The binder covers a mostly helical surface of the DNA/RNA-binding protein Alba, from the TACK group of archaea. Exposed methionine, leucine and phenylalanine side chains make this surface partly hydrophobic, with polar residues and lysines among and around them.

The target sequence is: MSENTVIVGQKPTMNYVLACLTLFHQGFNDVVIKARGKAISKAVDVANIVQKKFIPTVKVKSLELGSERLVTEKGNVVNLSTITITLTKR

The starting design, a 93-residue minibinder, is: QSLAEEFVDELREKYKKIMENKGGNARELMREFVDKLKDAIERGEIKIKSSADAEIFPGLIDYLEEQSDEFVEEFSDEENFEKFAKLFKMILQ

Predicted structure:
């Protein structure tokens, strides 16, 4: 969908950190990190690592919280928390 | 061919050895790589391409020095390691 978006899933945290760094290196001013459910903690870790260890001048431009309603394979309805973190270089 | 490409190839070779040994030699091999790279930069034999790249480089070095115990889990997907190696290639000259 969006070329500057990293969707955080089950891979190791550094996979998503490297994706963010690559996008910033390619010239994007903003990088968007999205996650849901259990992956939210990892998404926050990704944002912190990018800022604290790699690009100290990066800032959190916006942080959006939400909820997503999903129907499972068994037909059950679950609500998953969501997060969208936008990192920006000044 | 270039010295930067030689360092990236060496990083790939060490990755393979680390994965074959299931991580037991990761600290030793990454320290060897980092020491060689730091020496080459200090002597002016290899340079970081831009000031923006210089901002990223120290974090990559610290990561290699600090992540030896978790290396196998972090890079079990070779595609993930290749992203890491390509980032080094993009920032070195």
């Amino acid at each position: 969908m969006s070329e500057n978006t990293v969707i955080v899933g089950q891979k190791p945290t550094m996979n998503y950190v490297l994706a963010c760094l690559t996008l910033f290196h390619q010239g994007f001013n903003d990088v968007v990190i999205k996650a849901r459910g259990k992956a939210i903690s990892k998404a926050v870790d990704v944002a912190n690592i990018v800022q604290k260890k790699f690009i100290p001048t990066v800032k959190v431009k916006s942080l959006e919280l939400g909820s997503e309603r999903l129907v499972t394979e068994k037909g059950n309805v679950v609500n998953l928390s969501t997060i969208t973190i936008t990192l920006t270089k000044r | 061919q270039s010295l930067a490409e030689e360092f990236v190839d060496e990083l790939r070779e060490k990755y393979k050895k680390i994965m074959e040994n299931k991580g037991g030699n990761a600290r030793e091999l990454m320290r060897e790589f980092v020491d060689k790279l730091k020496d080459a930069i200090e002597r002016g034999e290899i340079k970081i391409k831009s000031s923006a790249d210089a901002e990223i480089f120290p974090g990559l070095i610290d990561y290699l020095e600090e992540q030896s115990d978790e290396f196998v889990e972090e890079f079990s997907d070779e595609e993930n390691f290749e992203k890491f190696a390509k980032l080094f290639k993009m920032i070195l000259q």

Binder helices 3 and 4 lie against the target's M14, N15, L18, L21, H25 and F54. Every structure and binding effect described here is computed, and none is measured. Each design is made from the baseline, the best design so far, and compared with it.

## N80R

The binder's N80, in helix 4, rests against the target's N15 and hydrogen bonds to it. What happens with a long, charged arginine here?

The prediction is about level, and the starting design remains the baseline. The modelled arrangement is too uncertain to say what the arginine touches.

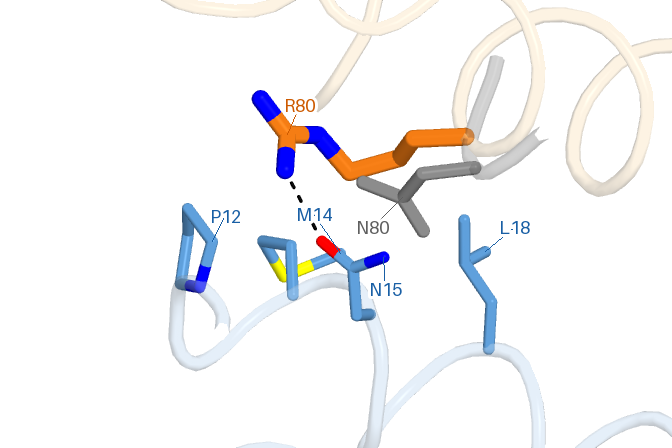
N80R, with the old side chain in gray, the new one in orange, and target residues P12, M14, N15 and L18 in blue. In every panel, a dashed line is a polar contact in that particular model; the text counts only contacts that most of the models share.

## Y63F and E66Y

In binder helix 3, Y63 lies against the target's M14, and E66 forms a salt bridge with the target's K53. How do Y63F and E66Y fare together?

They make no appreciable difference in the prediction, and neither is kept. F63 still meets M14, while Y66 finds no lasting partner. The binder's E74 and F75 gain contact with M14, and its N80 hydrogen bonds to the backbone of the target's N15, perhaps offsetting the lost salt bridge.

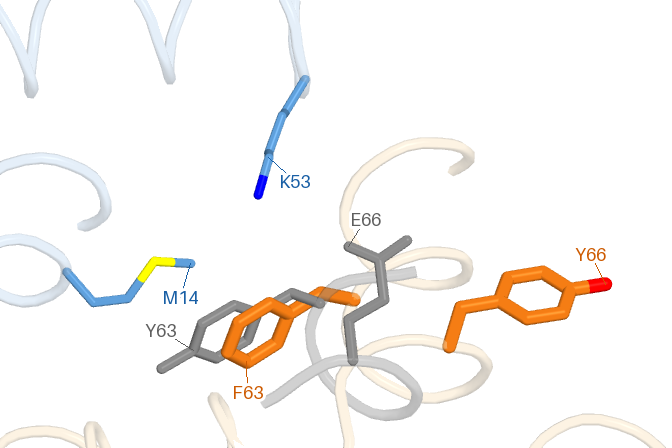
Y63F and E66Y with target residues M14 and K53.

## N80T

Threonine is polar like asparagine, but branches close to the backbone. What does it do in place of the binder's N80, the hydrogen-bond partner of the target's N15?

It brings a large predicted gain, and N80T enters the baseline. T80 keeps the packing and hydrogen bond with N15 and also meets the target's M14. Nearby, the binder's D77 settles against the target's P12, and the binder's K83 against the target's N15 and L18. Threonine's hydroxyl and methyl groups probably suit this boundary between polar and hydrophobic surface.

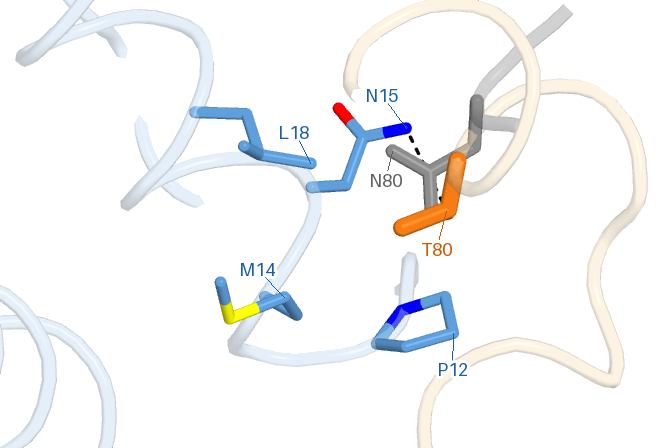
N80T with target residues P12, M14, N15 and L18.

## K83D

The binder's K83, in helix 4, lies along the target's N15 and L18 and hydrogen bonds to N15. What follows when it becomes a short, negative aspartate?

This design comes out far behind in the prediction, so lysine stays. D83 only grazes N15 and L18. Lost reach is a likely cause, and the reversed charge may add to the cost.

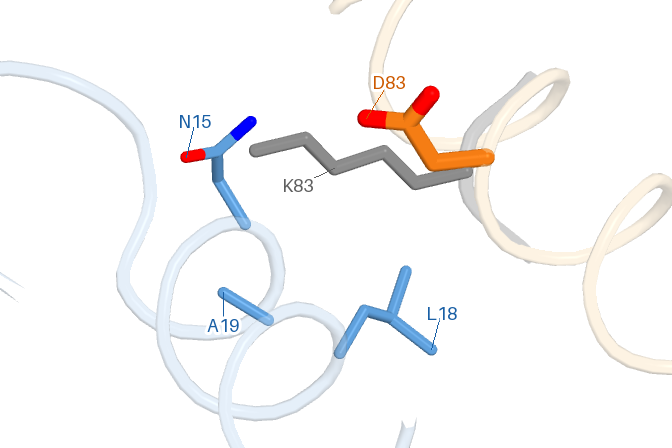
K83D with target residues N15, L18 and A19.

## E70K and E74D

In binder helix 3, E70 has no lasting target contact, and E74 just brushes the target's P12 and M14. What comes of reversing one charge with E70K and shortening the other side chain with E74D?

The pair comes out ahead in the prediction, and both join the baseline. D74 now sits against M14 and K70 stays clear of the target, while the binder's K83 loses its hydrogen bond to the target's N15. A closer fit at 74 or a better charge balance could be responsible, but this design cannot separate them.

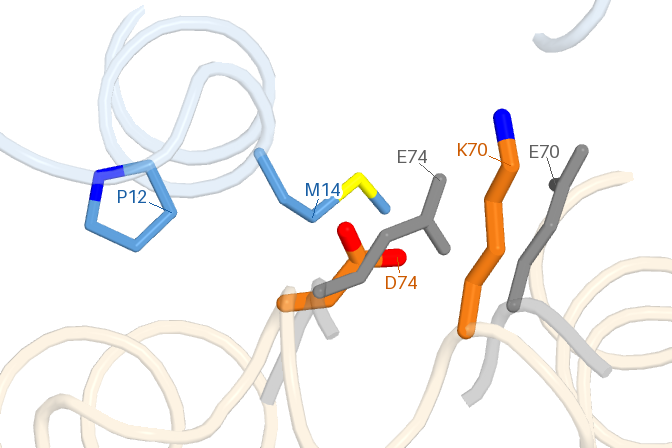
E74D and E70K with target residues P12 and M14.

## K83F and M90H

In binder helix 4, K83 touches the target's N15 and L18, and M90 touches the target's T22 and H25. How does the interface respond to the rings of K83F and M90H?

The result is a predicted loss, and the baseline stands. F83 meets the target's L18, A19 and T22 but leaves N15, while H90 retains only H25. The binder's D53 gains packing against H25, and its I56 parts from the target's I55. Either replacement could account for the loss.

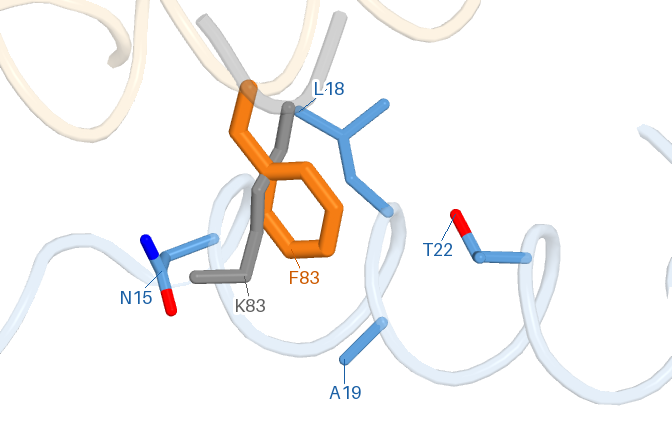
K83F with target residues N15, L18, A19 and T22.

## A52E

The binder's A52, in helix 3, scarcely reaches K89 in a target loop. What does a glutamate change?

Predicted binding stays about the same, and alanine is retained. E52 forms a salt bridge with K89, and the binder's E66 pairs with the target's K53. Such pairs may earn little because charged groups must give up favorable contact with water to form them.

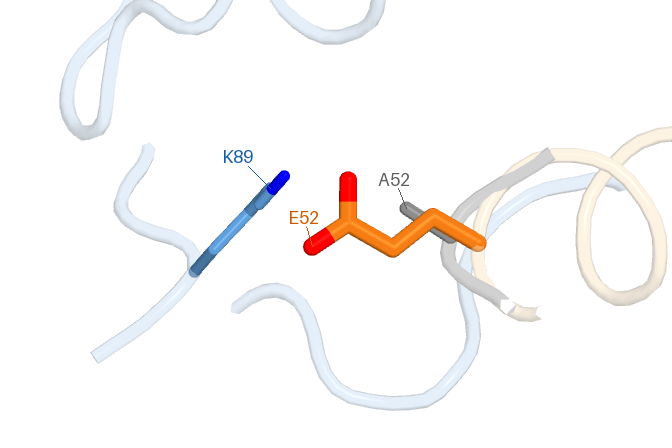
A52E with target residue K89.

## L60F

The binder's L60, in helix 3, rests on the target's F54. How does a larger, aromatic phenylalanine compare?

It falls behind in the prediction and is dropped. F60 touches the target's L18 as well as F54. The binder's K83 regains its hydrogen bond to the target's N15 but also sits near the like charge of the target's K11. Crowding or that repulsion may outweigh the added contact.

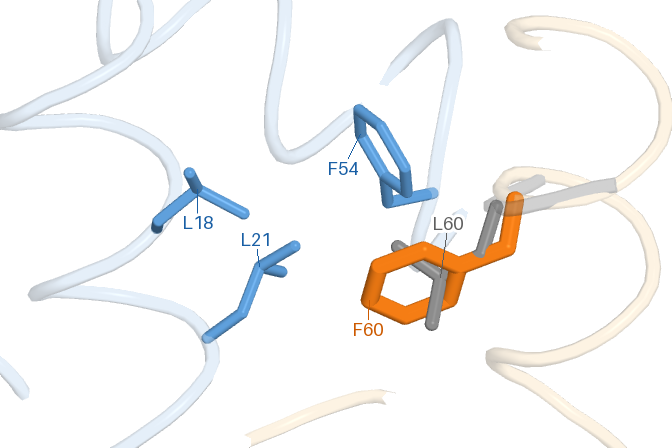
L60F with target residues L18, L21 and F54.

## K83N

The binder's K83 lies across the target's N15 and L18. What if it becomes asparagine, which is polar but uncharged?

A predicted loss follows, leaving the baseline as it is. Like aspartate, N83 makes only glancing contact with N15 and L18. This suggests that a short side chain is a handicap here even without a negative charge.

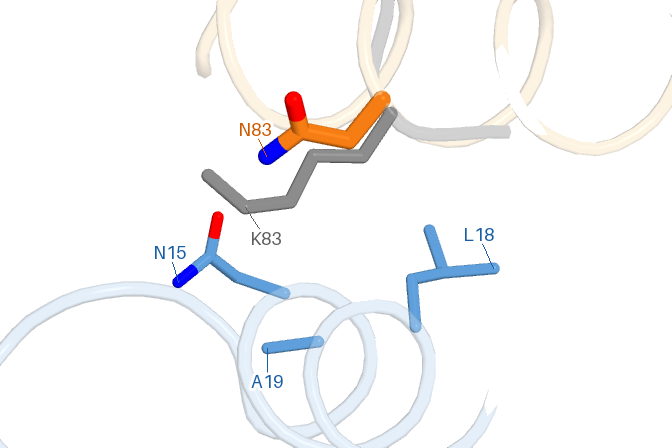
K83N with target residues N15, L18 and A19.

## K83Y

Tyrosine offers a broad ring with a polar tip. How does it do in place of the binder's K83, against the target's N15 and L18?

The predicted loss is large, and lysine again stays. Y83 covers both residues, and the binder's E66 gains a salt bridge with the target's K53, so the contacts do not explain the result. Lysine's flexibility or positive charge may matter as well as its reach.

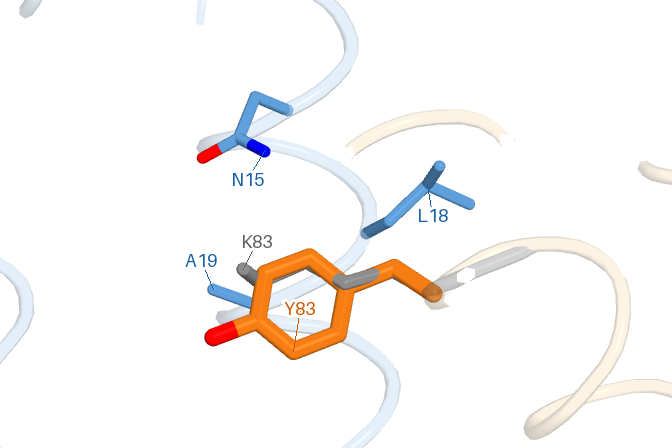
K83Y with target residues N15, L18 and A19.

## D62K

The binder's D62, in helix 3, makes no persistent contact with the target. Does switching it to lysine matter?

The design comes out ahead in the prediction and becomes the baseline. K62 also stays off the target, so no direct contact explains the gain. One possibility is that lysine eases repulsion within this strongly acidic helix.

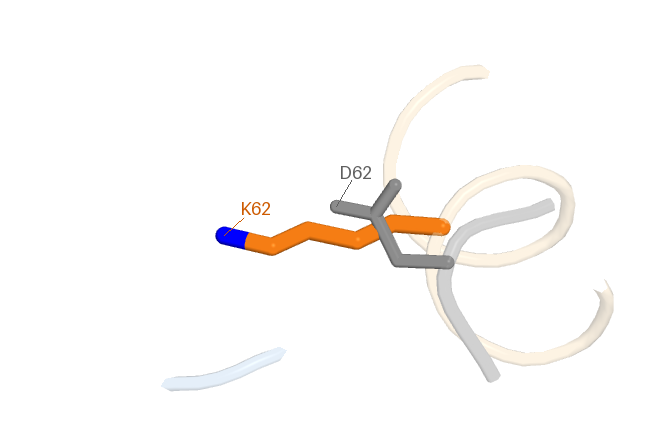
D62K, with no target residue close enough to be drawn.

## L3A

The binder's L3 sits in helix 1, away from the interface. What is the effect of trimming it to alanine?

The prediction hardly moves, and the replacement is not carried forward. A3 has no target partner either, which suggests that bulk here matters little to the modelled interface.

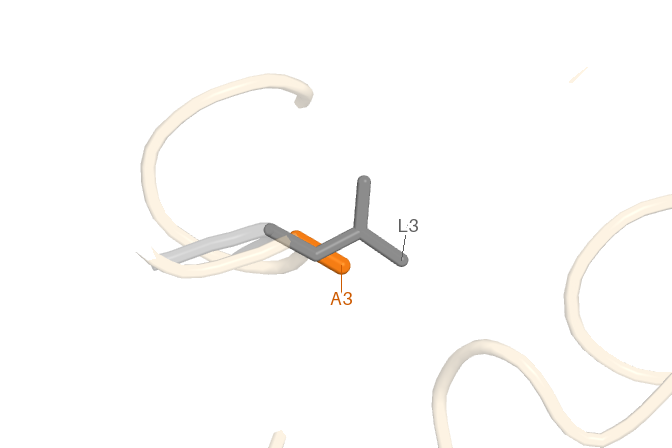
L3A, with no target residue near enough to show.

## D74I

The binder's D74, in helix 3, lies against the target's hydrophobic M14. How does isoleucine fare there?

It gives a predicted loss, so aspartate remains. I74 still touches M14, but the neighboring binder residue F75 no longer does. The bulkier, branched side chain may keep that ring from settling against the methionine.

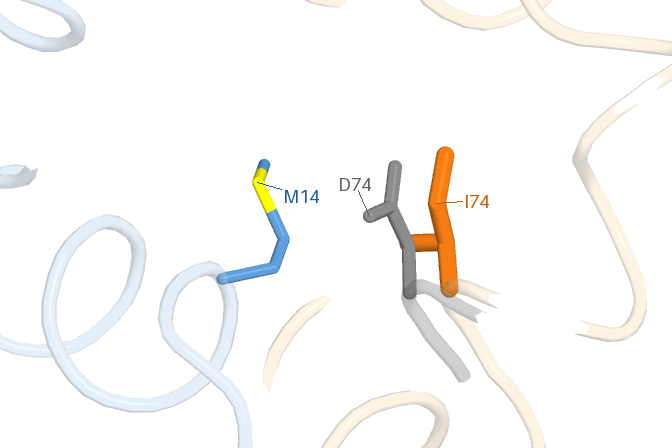
D74I with target residue M14.

## A4I and V34I

Neither A4 in binder helix 1 nor V34 in helix 2 engages the target. What happens when both grow into isoleucine?

The design is roughly even with the baseline in the prediction, and neither replacement is kept. Both isoleucines remain off the interface. The binder's E55 loses its packing against the target's I55, apparently at little net cost.

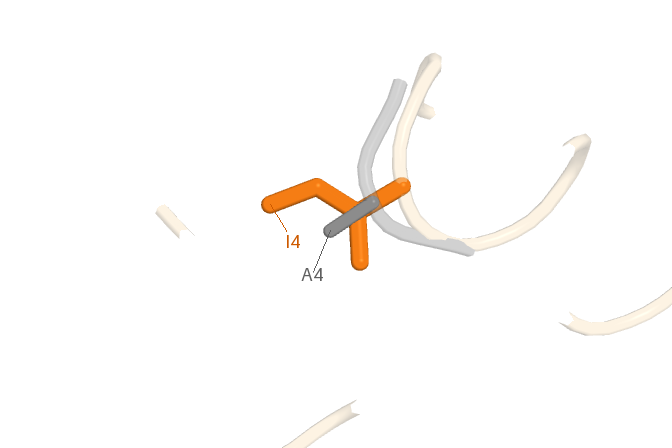
A4I, with no target residue within drawing range.

## S2T and D74E

The binder's S2, in a loop at the start of the chain, has no regular target contact, while its D74 meets the target's M14. What results from combining S2T with D74E, a return to glutamate?

This pair comes out behind in the prediction, and the baseline holds. T2 stays away from the target, E74 only skims the target's P12, and the binder's F75 again loses M14. The resemblance to D74I points to position 74, although S2T cannot be excluded.

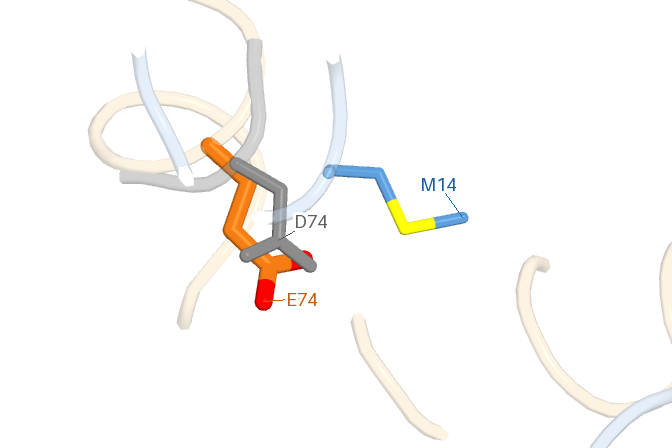
D74E with target residue M14.

## F75L

The binder's F75, in helix 3, rests against the target's M14. What does leucine, smaller but still hydrophobic, do here?

The outcome is a predicted loss, and phenylalanine is kept. L75 has no sustained contact with the target. Aromatic rings often pair well with methionine, and leucine probably lacks the reach to substitute.

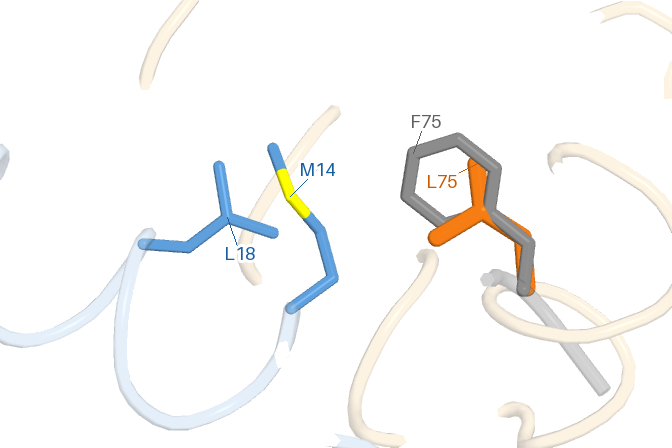
F75L with target residues M14 and L18.

## What this target wants from a binder

The best design overall carries D62K, E70K, E74D and N80T. It comes out far ahead of the start in the prediction, and its interface is modelled with confidence.

Its sequence is: QSLAEEFVDELREKYKKIMENKGGNARELMREFVDKLKDAIERGEIKIKSSADAEIFPGLIKYLEEQSDKFVEDFSDEETFEKFAKLFKMILQ

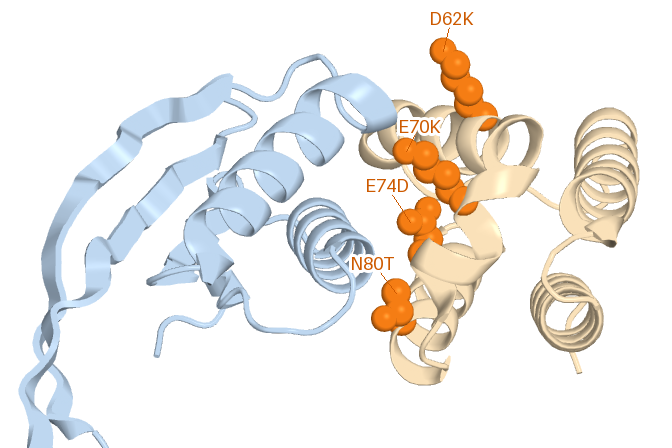
The whole final complex, with the target in pale blue, the binder in pale orange, and the side chains that differ from the start as orange spheres.

The predictions favor hydrophobic cover across the middle of the site. The binder's Y63 and F75 meet the target's M14, its L60 and Y63 meet the target's F54, and its F84 meets the target's L18. The binder's I56, L87 and M90 extend this cover over the target's L21, T22, H25 and I55. At the edges, the binder's D53 and E55 hydrogen bond to the target's H25 and T57 respectively, and the binder's E79 pairs with the target's K11, though no replacement tests these polar links.

Around the target's M14, N15 and L18, the predictions favor particular shapes on the binder: a compact, hydrogen-bonding threonine at 80, a long, flexible lysine at 83, and a short aspartate at 74 beside an aromatic ring at 75. Off the interface, they prefer lysine to aspartate at 62.

They disfavor short or aromatic side chains at binder position 83, larger ones at 74, leucine at 75 and phenylalanine at 60, while an added salt bridge at 52 brings no clear benefit. Extra contact alone is therefore a poor guide to predicted binding on this surface, where a replacement's effect on its neighbors also appears to count.